Q: The target is large ribosomal subunit protein eL18 from Nitrososphaerota.

Target sequence: MMFANTMVDNTIWTLRSAFKKNKAPIWRALEEELAGPRANRREINVRRLAEITKAGEVVVIPGKILGTGSLGHKLTICAFSISETAAKKVVESGGKVVTFEDLIKKHPDGKGVRIIG

Starting binder sequence: SDEEDEEFIEEFVREFDDPRERRRLRRRLRRMRREAKRQGSSFRRIMRRLIKSGGKGQNADRLIAFFAIFELLLKKYGEEEAIRKMKEIFGLQ

Predicted starting complex, target first:
Amino acid sequence: MMFANTMVDNTIWTLRSAFKKNKAPIWRALEEELAGPRANRREINVRRLAEITKAGEVVVIPGKILGTGSLGHKLTICAFSISETAAKKVVESGGKVVTFEDLIKKHPDGKGVRIIG
Amino acid sequence: SDEEDEEFIEEFVREFDDPRERRRLRRRLRRMRREAKRQGSSFRRIMRRLIKSGGKGQNADRLIAFFAIFELLLKKYGEEEAIRKMKEIFGLQ
């Protein structure tokens, strides 16, 4: 099977494993949000993201980032979902759109990571 | 060939159960294929490079955004520089 497990979403397993390994509450909280009802998930657009963040922050969004608005500063973001318009705006502002695996690797204890809902 | 590229796309999207997600991914990958042809690059080679470098745990939305960014970079910089920038932007190995 050419693509088995390469691109298939395993975010719940990744978050669960991170919590078991490091006991950081952030990974359990994110897993519970992802496993829970979609009605609890938030959608946040780029305008709101820009209003509540500062340059250089590392943020995780337990929801979807939508493309409306402008972002004027660099962010490192990780989201359950992101529109291609929002992703382009983050990249055009000098930021990064990282995977949960990379986020956890760089912040295994959750320090320096802000949850935005 | 065009047929081999289409077969590659269908195998890739088959990993996703949701028909709407498959349609969105198929459309995105076909756009990327068109840009690869415009650049004189092999679509399947590029895909293999991106899959090798890509992180695990990607859902359809994140993957569509990933390929959209790659298409933009491929158009602007060509294959080699686009791959390099993707690794930096997405924290890939």

All structures and binding changes discussed here are computed by a model rather than measured.

The first step is Q58W in the binder. Which way should it shift affinity?

A: Downward; predicted affinity drops. The binder's Q58 sits in a loop and only brushes the target's M7, V8, D9 and T99. Tryptophan settles against T99, but the binder's N59, F8 and F12 lose their packing with the target's D9, F3 and M7, respectively. The bulky ring may disturb the wider fit.

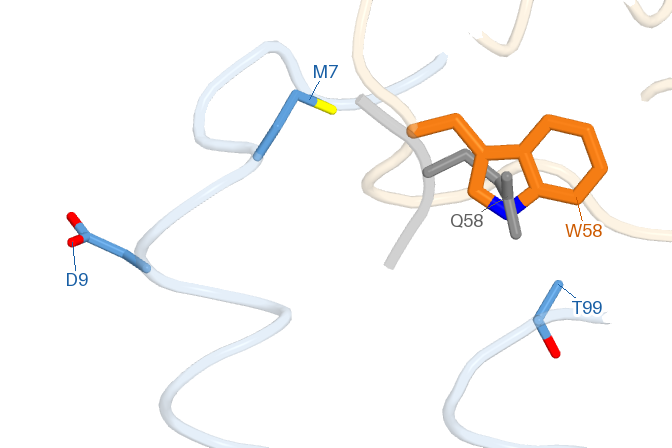
Q58W near the target's M7, D9 and T99, with the old side chain gray, the new one orange and target residues blue. Each close-up shows one of several predicted models, with close polar atoms joined by dashes; the text follows the consensus of the predictions, so the two can differ.

Q: Might the L50E variant be expected to bind more poorly?

A: Yes, far poorer binding is expected. L50, in the binder's helix 3, has no steady contact with the target, yet the variant cannot be placed reliably. The contacts do not explain this, though a charge here may upset the binder's own fold.

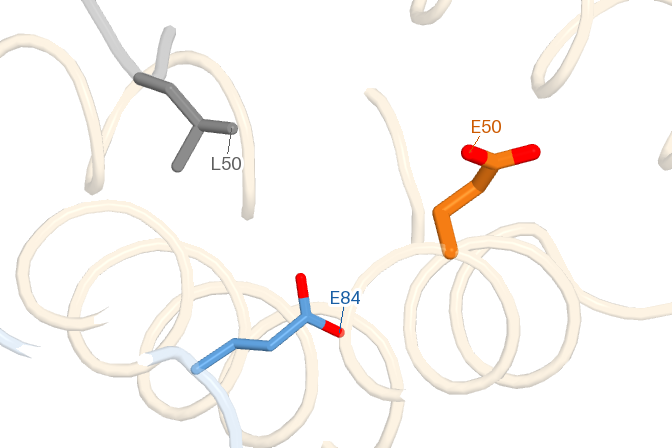
L50E overlaid on the parent's pose, with the target's E84.

Q: Does A65K make the association less stable?

A: Yes, much less stable in the model. A65, in the binder's helix 4, rests against the target's E84. Lysine might seem a good partner for that acid, but no dependable complex emerges, suggesting too little room for a long side chain.

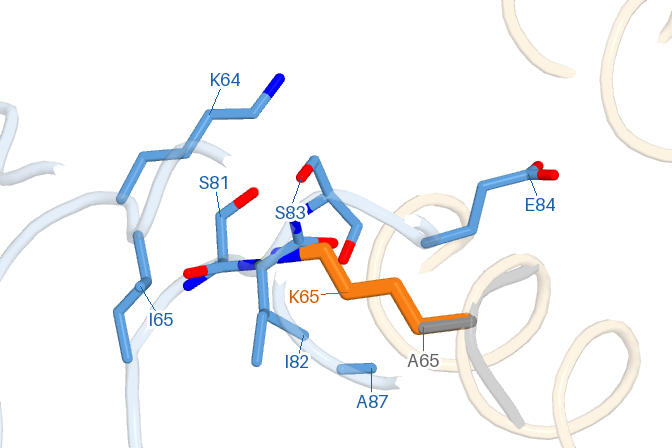
A65K overlaid on the parent's pose, near the target's K64, S81, I82, E84 and A87.

Q: My colleague thinks I51M binds more poorly than the parent sequence. Is that true?

A: No, predicted binding is comparable. I51, in the binder's helix 3, touches the target's F3 and M7. Methionine keeps only M7, while the binder's N59 gains a hydrogen bond to the target's D9. Another hydrophobic residue seems acceptable, but the substitution is not kept.

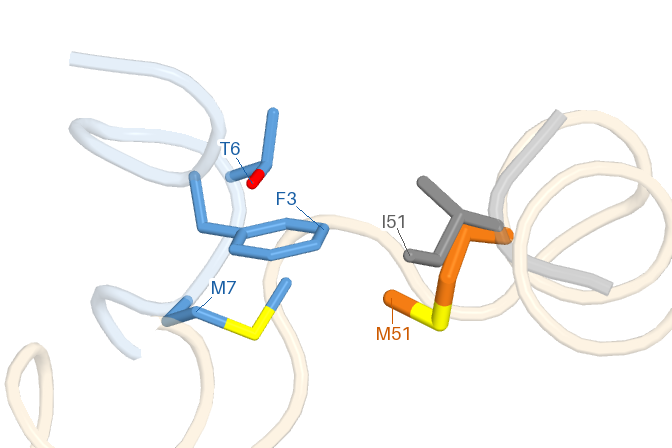
I51M beside the target's F3, T6 and M7.

Q: By your best estimate, does E88K strengthen, weaken or preserve binding?

A: It preserves it, by this estimate. Either side chain, on the binder's helix 5, merely grazes the target's K96, which is probably why reversing the charge matters little. The parent sequence is unchanged.

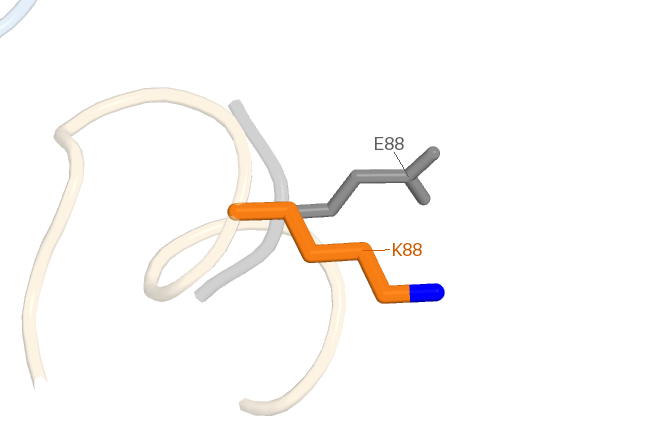
E88K, with no target residue close enough to be drawn.

Q: In which direction should Q58D move affinity?

A: Downward; a large drop is predicted. Aspartate engages more than the loop's glutamine does, lying against the target's D9 and T11 and hydrogen bonding to T11. However, the binder's N59 loses its packing with D9, and its R62 loses a salt bridge to D9 and a hydrogen bond to T11. An acid next to D9 may rearrange this polar patch, at a cost that new contacts with the target's M7 and S81 do not repay.

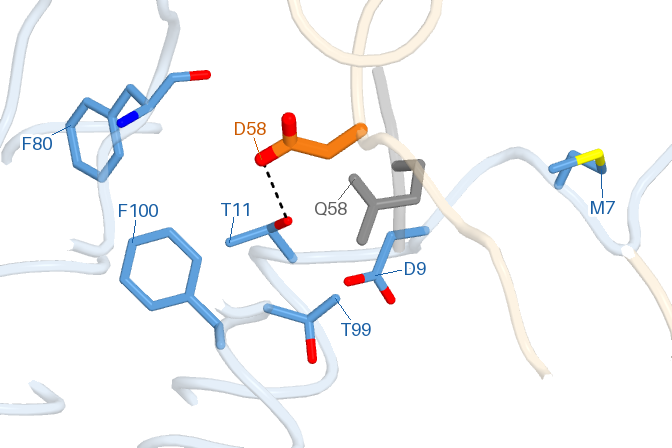
Q58D among the target's M7, D9, T11, F80, T99 and F100.

Q: Might Q58G be expected to weaken binding?

A: Yes, much weaker binding is expected. Glycine forms a backbone hydrogen bond with the target's D9, and the binder gains some contacts near the target's N-terminus, but the same N59 and R62 interactions disappear. Tryptophan, aspartate and glycine all cost N59 its packing, so glutamine may help hold the binder's loop in shape.

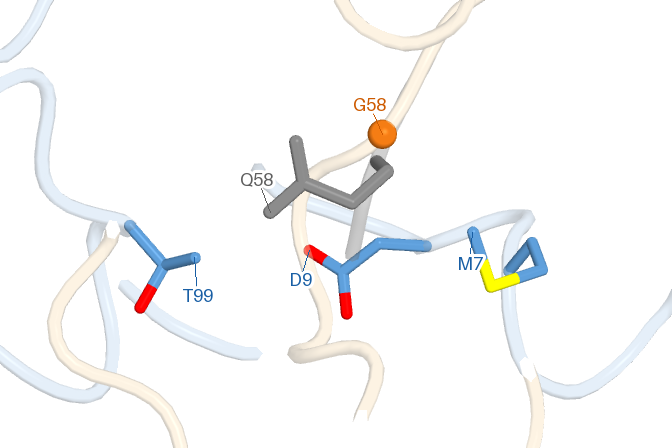
Q58G near the target's M7, D9 and T99.

Q: Does R62F destabilize the association?

A: Yes, the model predicts severe destabilization. From the binder's helix 4, R62 bonds to the target's D9 and T11 and the backbone of A79 and F80, while leaning on F80 and F100. With phenylalanine, the model finds no convincing arrangement. A rigid ring may not fit where a flexible chain threads in.

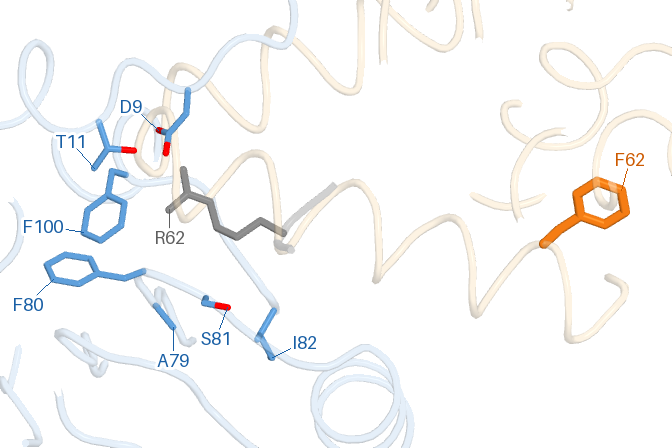
R62F overlaid on the parent's pose, near the target's D9, T11, A79, F80 and F100.

Q: My colleague expects G55M to bind more poorly than the parent sequence. What is your opinion?

A: It is predicted to bind more strongly, so G55M joins the parent sequence. In the binder's loop, glycine skims the target's T6, and methionine only skims M7. New packing appears elsewhere: the binder's Q58 and F66 meet the target's T99, and its I64 meets E84, although its R62 stops leaning on F80. The benefit therefore looks indirect, perhaps from a shift in how the loop and helix 4 sit.

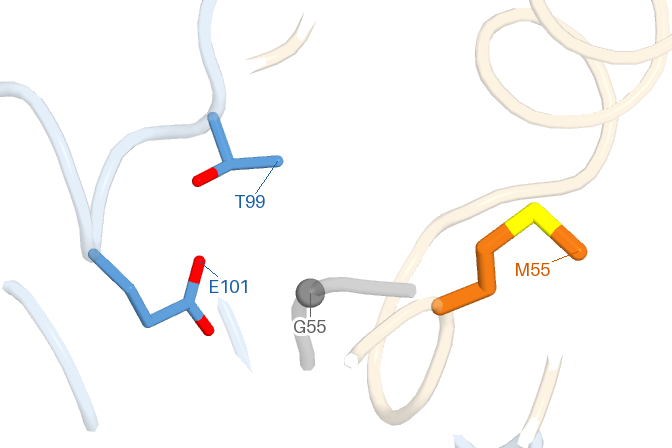
G55M with the target's T99 and E101.

Q: Would you estimate that G57K strengthens, weakens or preserves binding?

A: It weakens it, by this estimate. The binder's G57 makes backbone hydrogen bonds with the target's T6 and N10. Lysine keeps only the T6 bond, and the binder's Q58 and F66 lose their packing with T99. The loop may need a backbone shape that glycine adopts more easily.

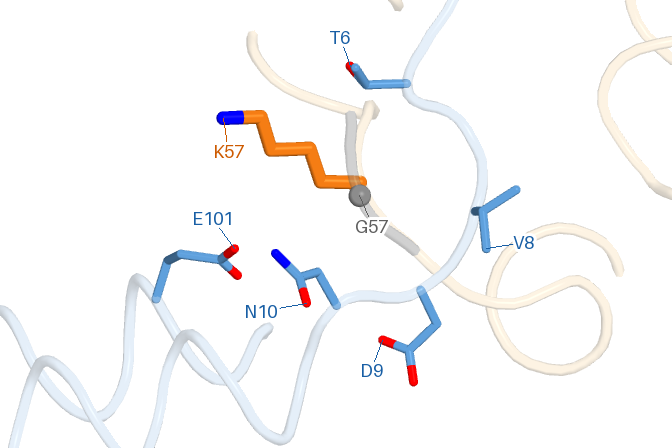
G57K near the target's T6, V8, D9, N10 and E101.

Q: Which way do you predict N59E shifts affinity?

A: Downward; affinity likely drops sharply. The binder's loop residue N59 nestles against the target's D9 and hydrogen bonds to the backbone of F80. Glutamate leaves no trustworthy complex, plausibly because it is longer, lacks a side-chain hydrogen bond donor and brings negative charge toward D9.

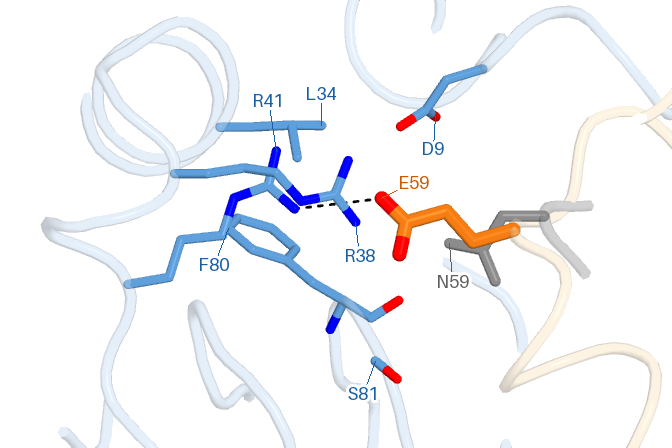
N59E near the target's D9, R38, R41, F80 and S81.

Q: Might the I69M variant bind more poorly?

A: Yes, far poorer binding is expected. I69, in the binder's helix 4, lies across the target's A87, K88 and V91. Methionine retains K88 and V91 but loses A87. The branched shape may suit this helical surface better, though so small a contact change hardly accounts for so large a drop.

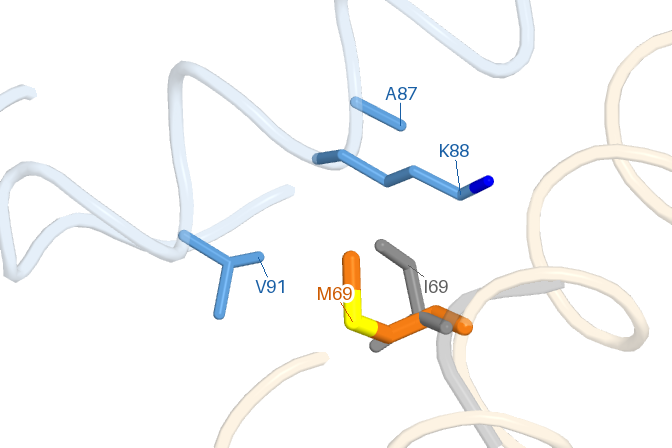
I69M against the target's A87, K88 and V91.

Q: Does A68D make the complex less stable?

A: Yes, computed stability falls steeply. A68, also in the binder's helix 4, sits against the target's E84, and with aspartate the binder has no well-defined placement. Crowding and repulsion between the acids are likely causes.

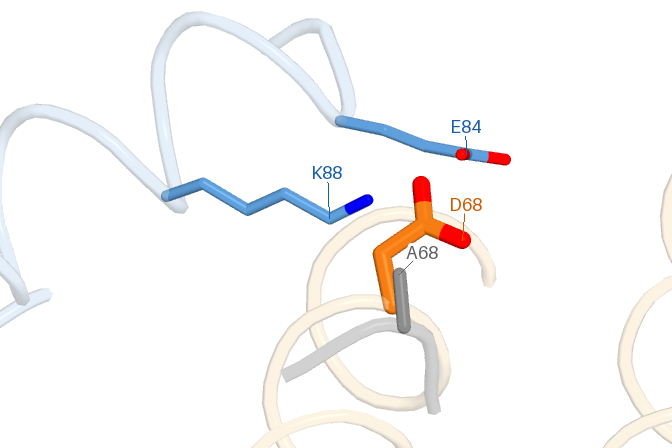
A68D overlaid on the parent's pose, with the target's E84 and K88.

Q: Is my colleague right that D61N binds more poorly than the parent sequence?

A: Yes, and by a wide predicted margin. D61, in the binder's helix 4, forms a salt bridge with the target's K64 and a hydrogen bond with S81. Asparagine is nearly the same shape but neutral, and yields no reliable complex, which points to the charge as important.

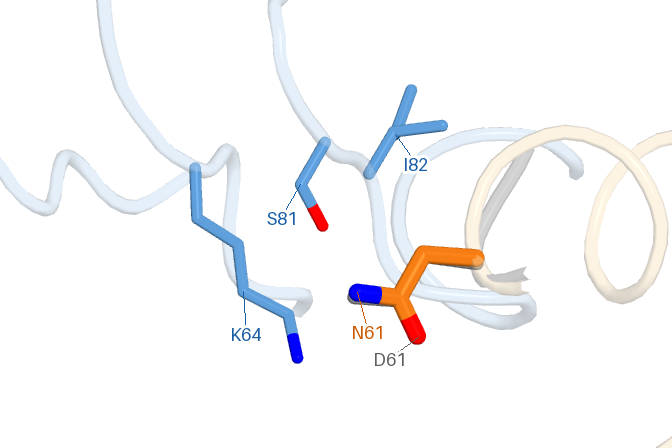
D61N overlaid on the parent's pose, with the target's K64, S81 and I82.

Q: What is your best estimate for F90H: stronger, weaker or preserved binding?

A: Stronger, by this estimate, and F90H is carried forward. F90, in the binder's helix 5, rests on the target's V97. Histidine instead lies against K96 and hydrogen bonds to the V97 backbone. The binder's F66 and I69 also gain contact with V97, while its I89 loses a backbone bond to V97 and packing with V91. A polar ring may suit this target strand well enough to outweigh those losses and a new approach of like charges, the binder's R31 and the target's K88.

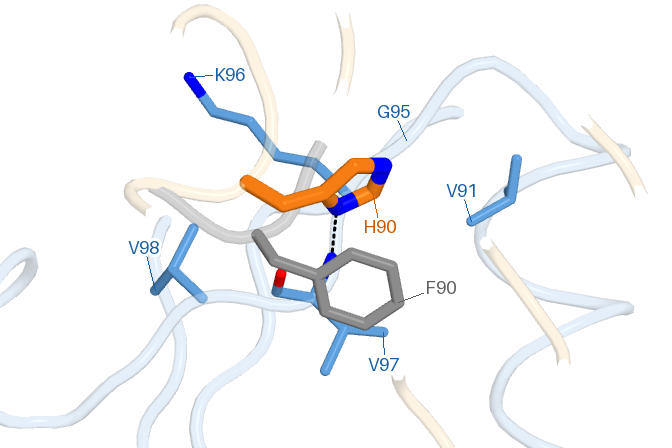
F90H beside the target's V91, G95, K96, V97 and V98.

Q: In which direction does G91P shift predicted affinity?

A: Downward; a large loss is likely. The binder's loop residue G91 hardly reaches the target's T99 and D102. Proline presses against D102 and the binder's I89 regains V91, but its D61 and R62 lose packing with the target's S81 and F100, respectively. Proline's restricted backbone may shift the binder's seating.

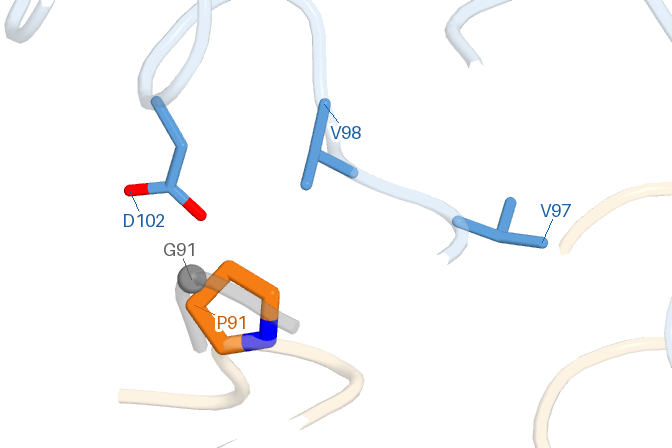
G91P near the target's V97, V98 and D102.

Q: Might R62M be expected to bind more poorly?

A: No; modelled binding is similar, and the parent sequence stays. Methionine gives up arginine's salt bridge and hydrogen bonds and instead tucks against the target's S81 and I82. Those polar bonds thus appear replaceable, at least in this parent. The phenylalanine result may reflect shape more than lost charge.

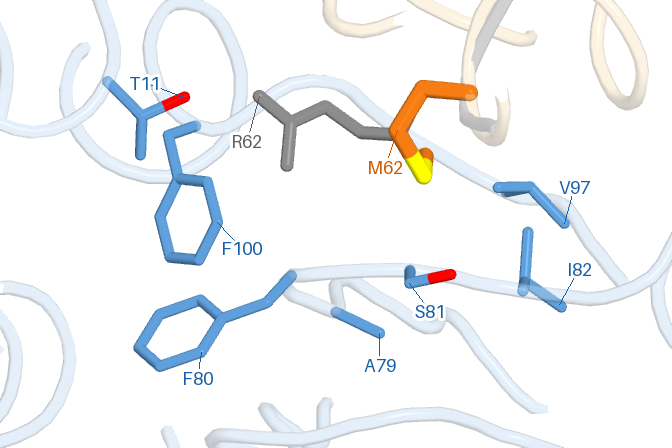
R62M among the target's T11, A79, F80, S81, I82 and F100.

Q: Which design comes out best overall?

A: The one carrying G55M/F90H, which is predicted to bind better than the start, with a confidently modelled interface.

Final binder sequence: SDEEDEEFIEEFVREFDDPRERRRLRRRLRRMRREAKRQGSSFRRIMRRLIKSGMKGQNADRLIAFFAIFELLLKKYGEEEAIRKMKEIHGLQ

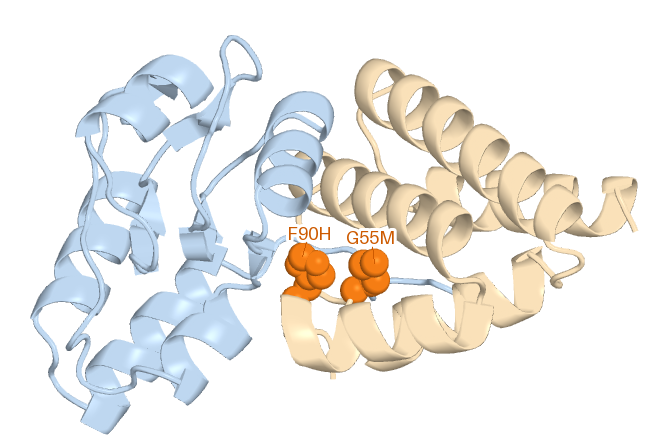
The final complex, with the target pale blue, the binder pale orange and the G55M/F90H side chains as orange spheres.

Q: What does this target want from a binder?

A: The predictions favor an interface centered on the binder's helix 4 and the loop before it. On the helix, they favor an acid at 61 for the target's K64, small residues at 65 and 68 against its E84, and branched isoleucine at 69 over its A87 and V91. Position 62 takes a long, flexible side chain, either arginine or methionine. In the loop, they favor M55, G57 for backbone bonding, Q58, and neutral N59 beside the target's D9.

At the edges, they favor histidine at binder position 90 to bond with the target's V97 backbone, while hydrophobic binder residues such as F8, F12 and I51 cover the target's F3 and M7 patch. Methionine at 51 and lysine at 88 are tolerated.

The predictions argue against acids at binder positions 50, 58, 59 and 68, lysine at 57 or 65, and aromatic bulk at 58 or 62. They also disfavor glycine at 58, neutral asparagine at 61, methionine at 69 and proline at 91.